The target is a BRCT domain-containing protein from Anaeramoeba flamelloides.

Target sequence: MFTGQIVVLSKDLSEYKEWVKSQGAEVKIRLSKNTDYFILTVKAAEGLISRIETAKKNKTKVVVDDFIKECKETNTLADFRDFEIEIEEVEESETDSEPETTERGRTNTTEPDKSRKQTKK

Starting antibody Fv, numbered sequentially along each chain: VH: QVKLQQSGAEFVKAGASVKLSCKTSGYRPTHSDVHWVKQSPGQGLEWIGEIRLRNGKTNYNQKFKGKATLTVDKSSSTAYMHLNSLTSEDSAVYYCTSFYIRNSSWGQGTTVTVSS VL: DIELTQSPLSLPVSLGDQASISCTSSQSLLDSFGVLDLHWYLQKPGQSPKLLIYTASNRASGVPDRFSGSGSGTDFTLKISRVEAADLGIYFCSQRLQTPLTFGGGTKLEIK

All structures and binding changes here were predicted by computation, and none was confirmed by measurement.

The first trial made heavy-chain Asn103Ser in CDR-H3, where the asparagine hydrogen-bonded to target Glu88. According to the model, the mutation likely enhanced binding. Serine held no steady contact, but the pose shifted and light-chain Phe33 and Val35 settled against target Leu48 and Gly47, so the gain may have been indirect. This variant became the reference, the best design so far.

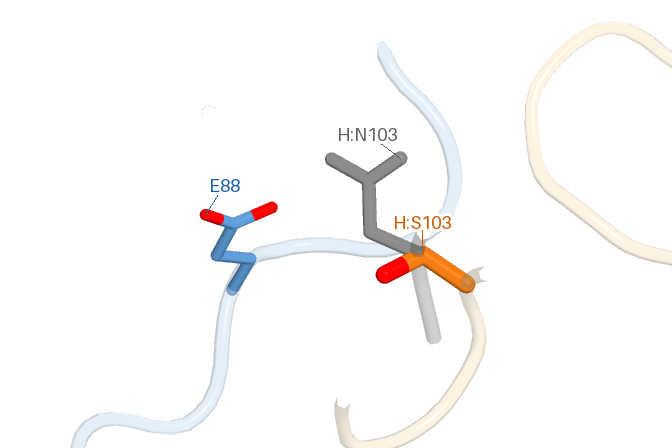
Heavy-chain Asn103Ser near target Glu88, with the old side chain gray, the new one orange and target residues blue. Throughout, dashed lines are the polar contacts of just the one model drawn; the discussion ignores those that don't recur across predictions.

Light-chain Asp31Asn and Asp37Asn were examined next, in CDR-L1. Asp31 had no stable contact in the reference, and Asp37 grazed target Lys43. Predicted binding was enhanced. Asn31 and Asn37 only brushed target Lys43 and Glu46, respectively, while heavy-chain Tyr100 and Arg102 gained contacts with target Ile87 and Glu88. Shedding negative charge may have suited this acidic surface. Both mutations were carried forward.

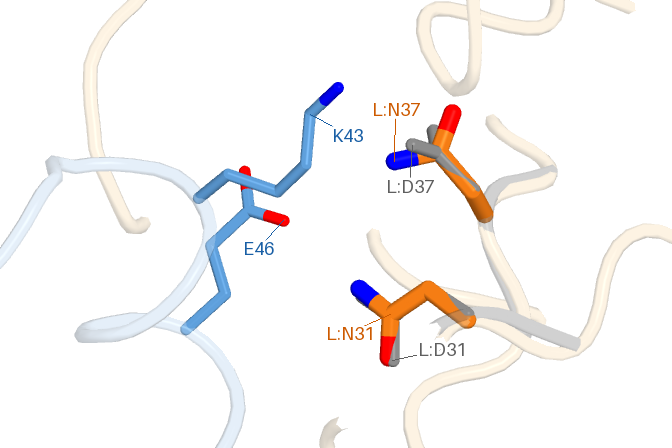
Light-chain Asp31Asn and Asp37Asn near target Lys43 and Glu46, with the old binder laid onto the new pose.

Heavy-chain Pro29Arg in CDR-H1 was paired with Arg54Tyr in CDR-H2. Pro29 lay against target Phe83, and Arg54 formed salt bridges with target Asp66, Glu70 and Glu73. The variant's computed affinity seemed about the same as the reference's. Tyr54 made no lasting contact, but Arg29 bridged to Asp66 and Glu70 while still touching Phe83. One arginine apparently replaced the other at this acidic patch. The reference stood.

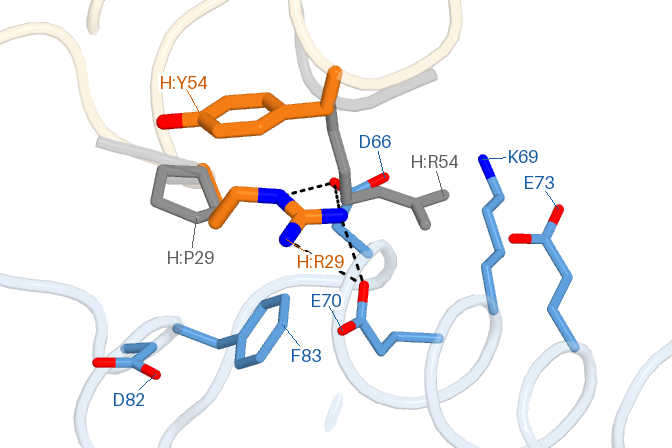
Heavy-chain Pro29Arg and Arg54Tyr near target Asp66, Glu70, Glu73 and Phe83.

Another trial combined heavy-chain Pro29Arg with light-chain Asn37Asp, replacing residues that touched target Phe83 and, faintly, Glu46. With these changes, the binder was predicted to bind more loosely. Arg29 reached target Glu70 and Asp37 grazed target Lys43, but heavy-chain Arg28 lost its hydrogen bond to target Arg81. The restored negative charge may have hurt, though neither mutation was isolated.

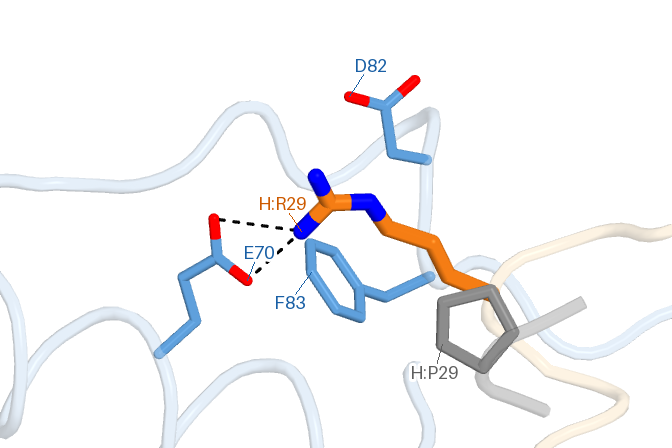
Heavy-chain Pro29Arg near target Glu70, Asp82 and Phe83.

Light-chain Ser57Met in CDR-L2 and Thr99Leu in CDR-L3 altered residues without steady target contacts. Between reference and variant, the model favored neither. The new side chains also found no partner, so their added hydrophobic surface presumably stayed unused. Neither was kept.

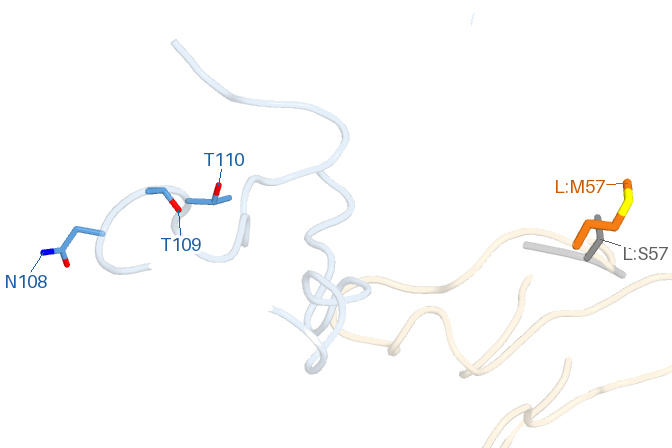
Light-chain Ser57Met with target Asn108, Thr109 and Thr110.

Light-chain Phe33Lys replaced a CDR-L1 ring that rested on target Ser10, Lys11, Asp12 and Ala44. It worsened predicted binding greatly, and the model could no longer place the binder with confidence. Lysine probably could not reproduce the ring's broad packing, and its charge may have been repelled by target Lys11 and Lys43.

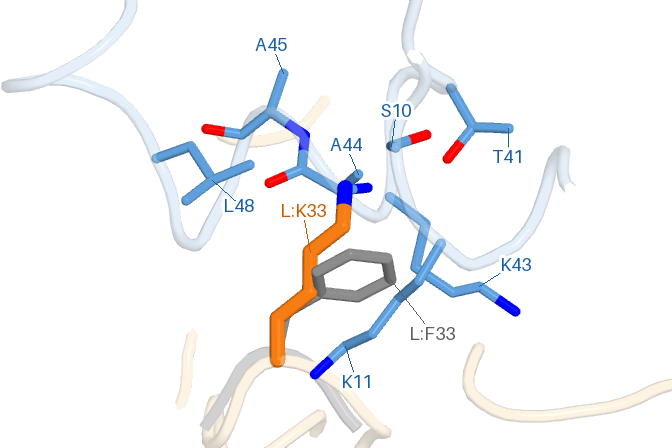
Light-chain Phe33Lys near target Ser10, Lys11, Lys43 and Ala44, with the variant laid onto the earlier pose.

Heavy-chain Pro29Arg and Arg54Tyr returned with Ser104Ala in CDR-H3. Pro29 touched target Phe83, Arg54 bridged the acidic patch, and Ser104 had no stable partner. By the model's account, the combination likely enhanced binding. Arg29 paired with target Glu70 and lay on Phe83, while Tyr54 and Ala104 made no steady contact. Since the pair alone had been neutral, Ala104 apparently tipped the balance, perhaps through loop shape, though the contacts did not show how. This became the reference.

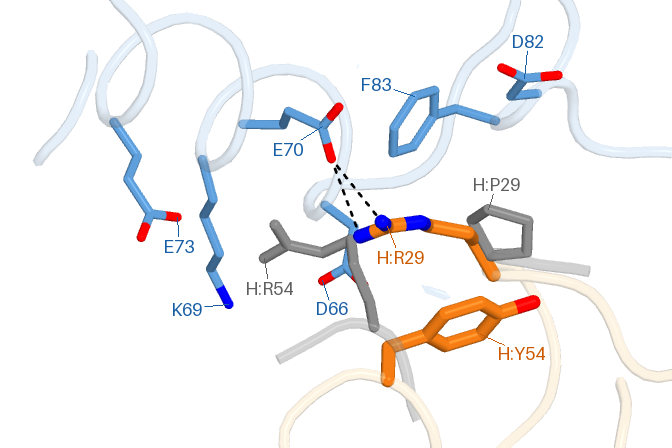
Heavy-chain Pro29Arg and Arg54Tyr near target Asp66, Glu70, Glu73 and Phe83.

Heavy-chain Arg29Lys, Arg52Asn and Ile101Val were examined together. The arginines formed salt bridges with target Glu70 and Asp66, respectively, and Ile101 sat against target Ala45, Glu46 and Ile49. Computed binding was sharply diminished. Lys29 and Val101 preserved their predecessors' contacts, whereas Asn52 lost Asp66. That missing salt bridge was the likeliest cause, although the other mutations could have contributed.

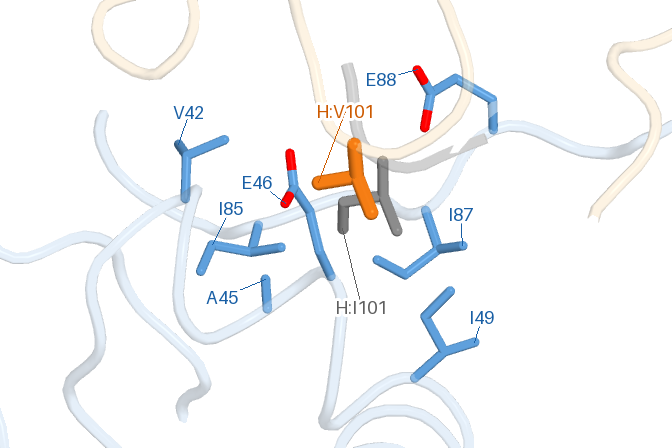
Heavy-chain Ile101Val near target Ala45, Glu46, Ile49 and Ile87.

Heavy-chain Arg52Gln came with light-chain Asn37Ser and Arg96Leu. Arg52 paired with target Asp66, while Asn37 brushed target Glu46 and Arg96, in CDR-L3, formed a salt bridge with it. The variant's modelled affinity appeared lower than the reference's. None of the replacements held a steady contact, suggesting that neutral side chains could not stand in for one or both arginines.

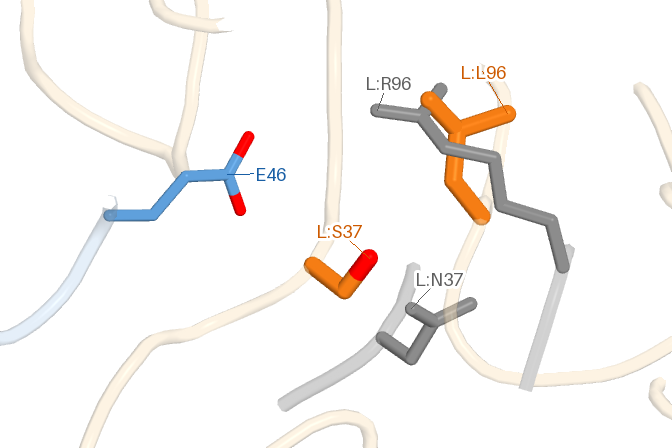
Light-chain Arg96Leu and Asn37Ser near target Glu46.

Heavy-chain Arg29Pro restored the original residue in place of the arginine touching target Glu70 and Phe83. With proline back, the binder was expected to bind less tightly. Pro29 packed against target Asp82 and Phe83 but offered Glu70 no charge. With heavy-chain Arg54 already gone, that salt bridge had probably become important.

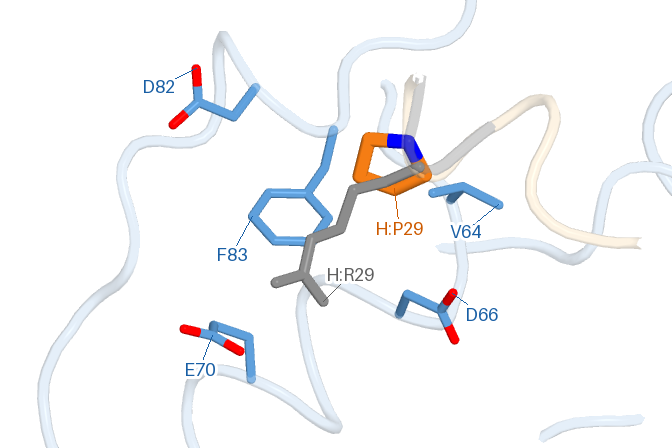
Heavy-chain Arg29Pro near target Glu70, Asp82 and Phe83.

Heavy-chain Arg102Tyr was tried with light-chain Ser32Thr. Arg102 lay along target Ile49, Ile87, Glu88 and Val90 and hydrogen-bonded with Glu88, while Ser32's backbone bonded to target Lys11. Of the two designs, the reference was by far the better predicted binder. Thr32 kept its bond. Tyr102 retained the isoleucines but lost Val90 and part of the bonding to Glu88, making it the stronger suspect.

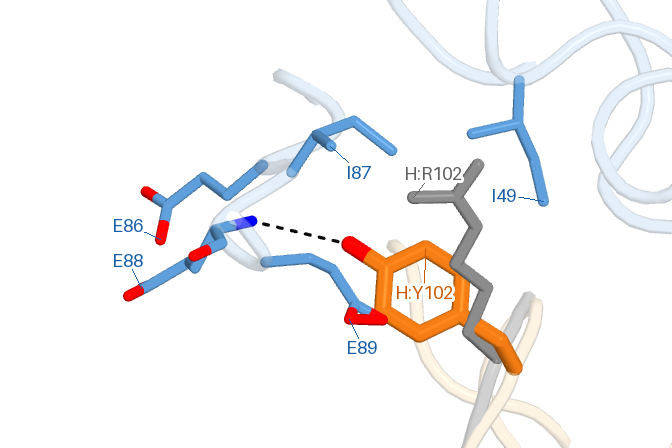
Heavy-chain Arg102Tyr near target Ile49, Ile87 and Glu88, with the old binder laid onto the new pose.

Heavy-chain Arg52Tyr and light-chain Ala60Ile changed the partner of target Asp66 and a CDR-L2 residue that grazed target Val90. Together they greatly worsened predicted binding. Tyr52 hydrogen-bonded to Asp66, Ile60 had no stable contact, and CDR-H3 lost contacts with target Glu46 and Glu88. A neutral hydrogen bond may have been a poor substitute for the salt bridge, though Ile60 could have shared the blame.

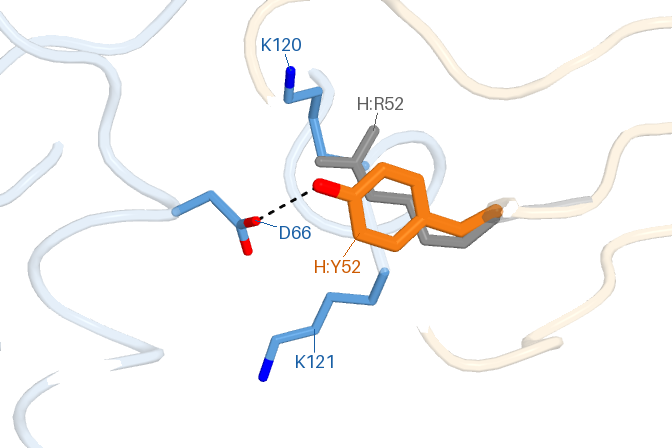
Heavy-chain Arg52Tyr near target Asp66, with the old binder laid onto the new pose.

Heavy-chain Tyr100Asp accompanied light-chain Tyr54Phe and Leu97Tyr. Tyr100 packed against target Val42, Glu86 and Glu88 and bonded to Glu86's backbone; light-chain Tyr54 and Leu97 skimmed target Val90 and Lys43, respectively. The model indicated that binding was likely diminished. Phe54 lost contact and Tyr97 gained a backbone hydrogen bond to Lys43. Asp100 gave up the ring's packing and put negative charge beside Glu88, plausibly the main cost.

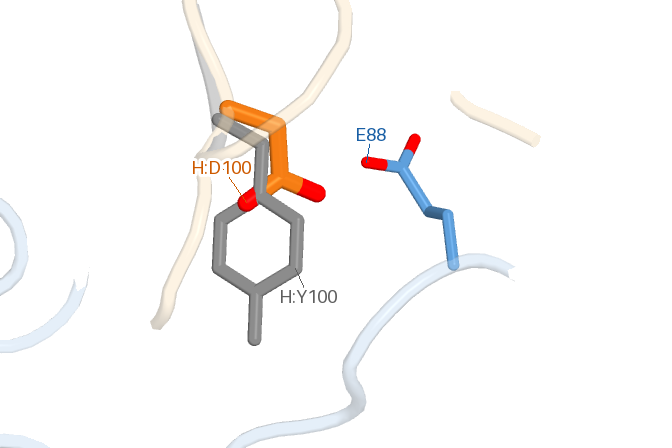
Heavy-chain Tyr100Asp near target Glu88, with the old binder laid onto the new pose.

Heavy-chain Arg102Tyr was then examined alone, again replacing the arginine along target Ile49, Ile87, Glu88 and Val90. Computed binding fell sharply. Tyr102 kept only the isoleucine contacts, and heavy-chain Tyr100 and Ser103 also let go of Glu88. This mutation thus sufficed for a large loss, probably because the long, positive arginine held CDR-H3 against the acidic stretch.

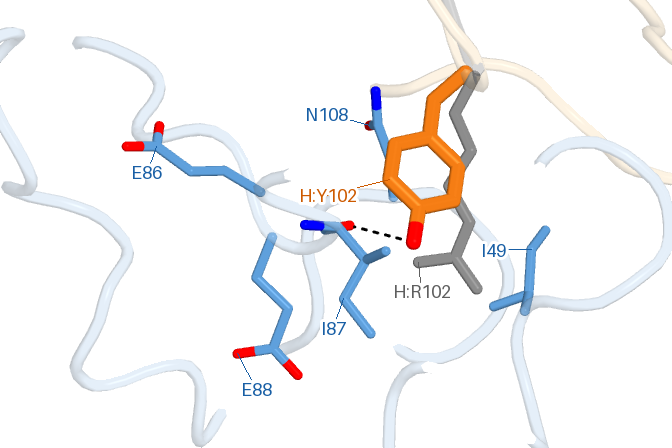
Heavy-chain Arg102Tyr near target Ile49, Ile87 and Glu88, with the old binder laid onto the new pose.

Light-chain Ala60Ile was also tried alone, at the alanine grazing target Val90. Its predicted affinity seemed lower than the reference's. Ile60 made no steady contact, the pose shifted, and CDR-H3 lost packing against target Ile49 and Glu88. The extra bulk may have disturbed the fit indirectly. The loss was smaller than with heavy-chain Arg52Tyr included, suggesting that Tyr52 had carried its own cost.

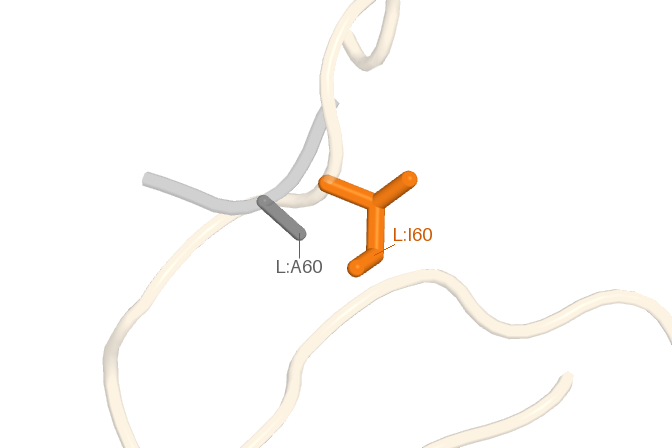
Light-chain Ala60Ile, with no target residue close enough to be drawn.

The best design overall came from the seventh trial and carried heavy-chain Pro29Arg, Arg54Tyr, Asn103Ser and Ser104Ala with light-chain Asp31Asn and Asp37Asn. It was predicted to bind far better than the start, through a confidently modelled interface in which Ser103 now hydrogen-bonded to target Glu88.

Its sequence: VH: QVKLQQSGAEFVKAGASVKLSCKTSGYRRTHSDVHWVKQSPGQGLEWIGEIRLYNGKTNYNQKFKGKATLTVDKSSSTAYMHLNSLTSEDSAVYYCTSFYIRSASWGQGTTVTVSS VL: DIELTQSPLSLPVSLGDQASISCTSSQSLLNSFGVLNLHWYLQKPGQSPKLLIYTASNRASGVPDRFSGSGSGTDFTLKISRVEAADLGIYFCSQRLQTPLTFGGGTKLEIK

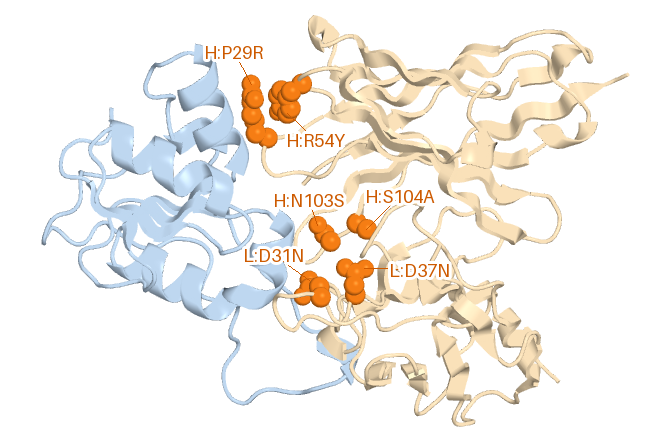
The final complex, with the target pale blue, the binder pale orange and side chains that differ from the start as orange spheres.

Against this target, the predictions favored positive side chains facing acidic ones: heavy-chain Arg29 at target Glu70, heavy-chain Arg52 at target Asp66 and, less certainly, light-chain Arg96 at target Glu46. They favored a CDR-H3 with aromatic Tyr100, aliphatic Ile101 and especially Arg102, lying against target Ala45, Ile49 and the stretch from Glu86 to Val90, followed by small residues at 103 and 104. In the light chain, they favored the Phe33 ring against target Lys11 and Ala44, neutral residues at 31 and 37, and a small one at 60. They disfavored neutralizing the key arginines, replacing the contacting rings with charged side chains, and adding negative charge near the target's glutamates.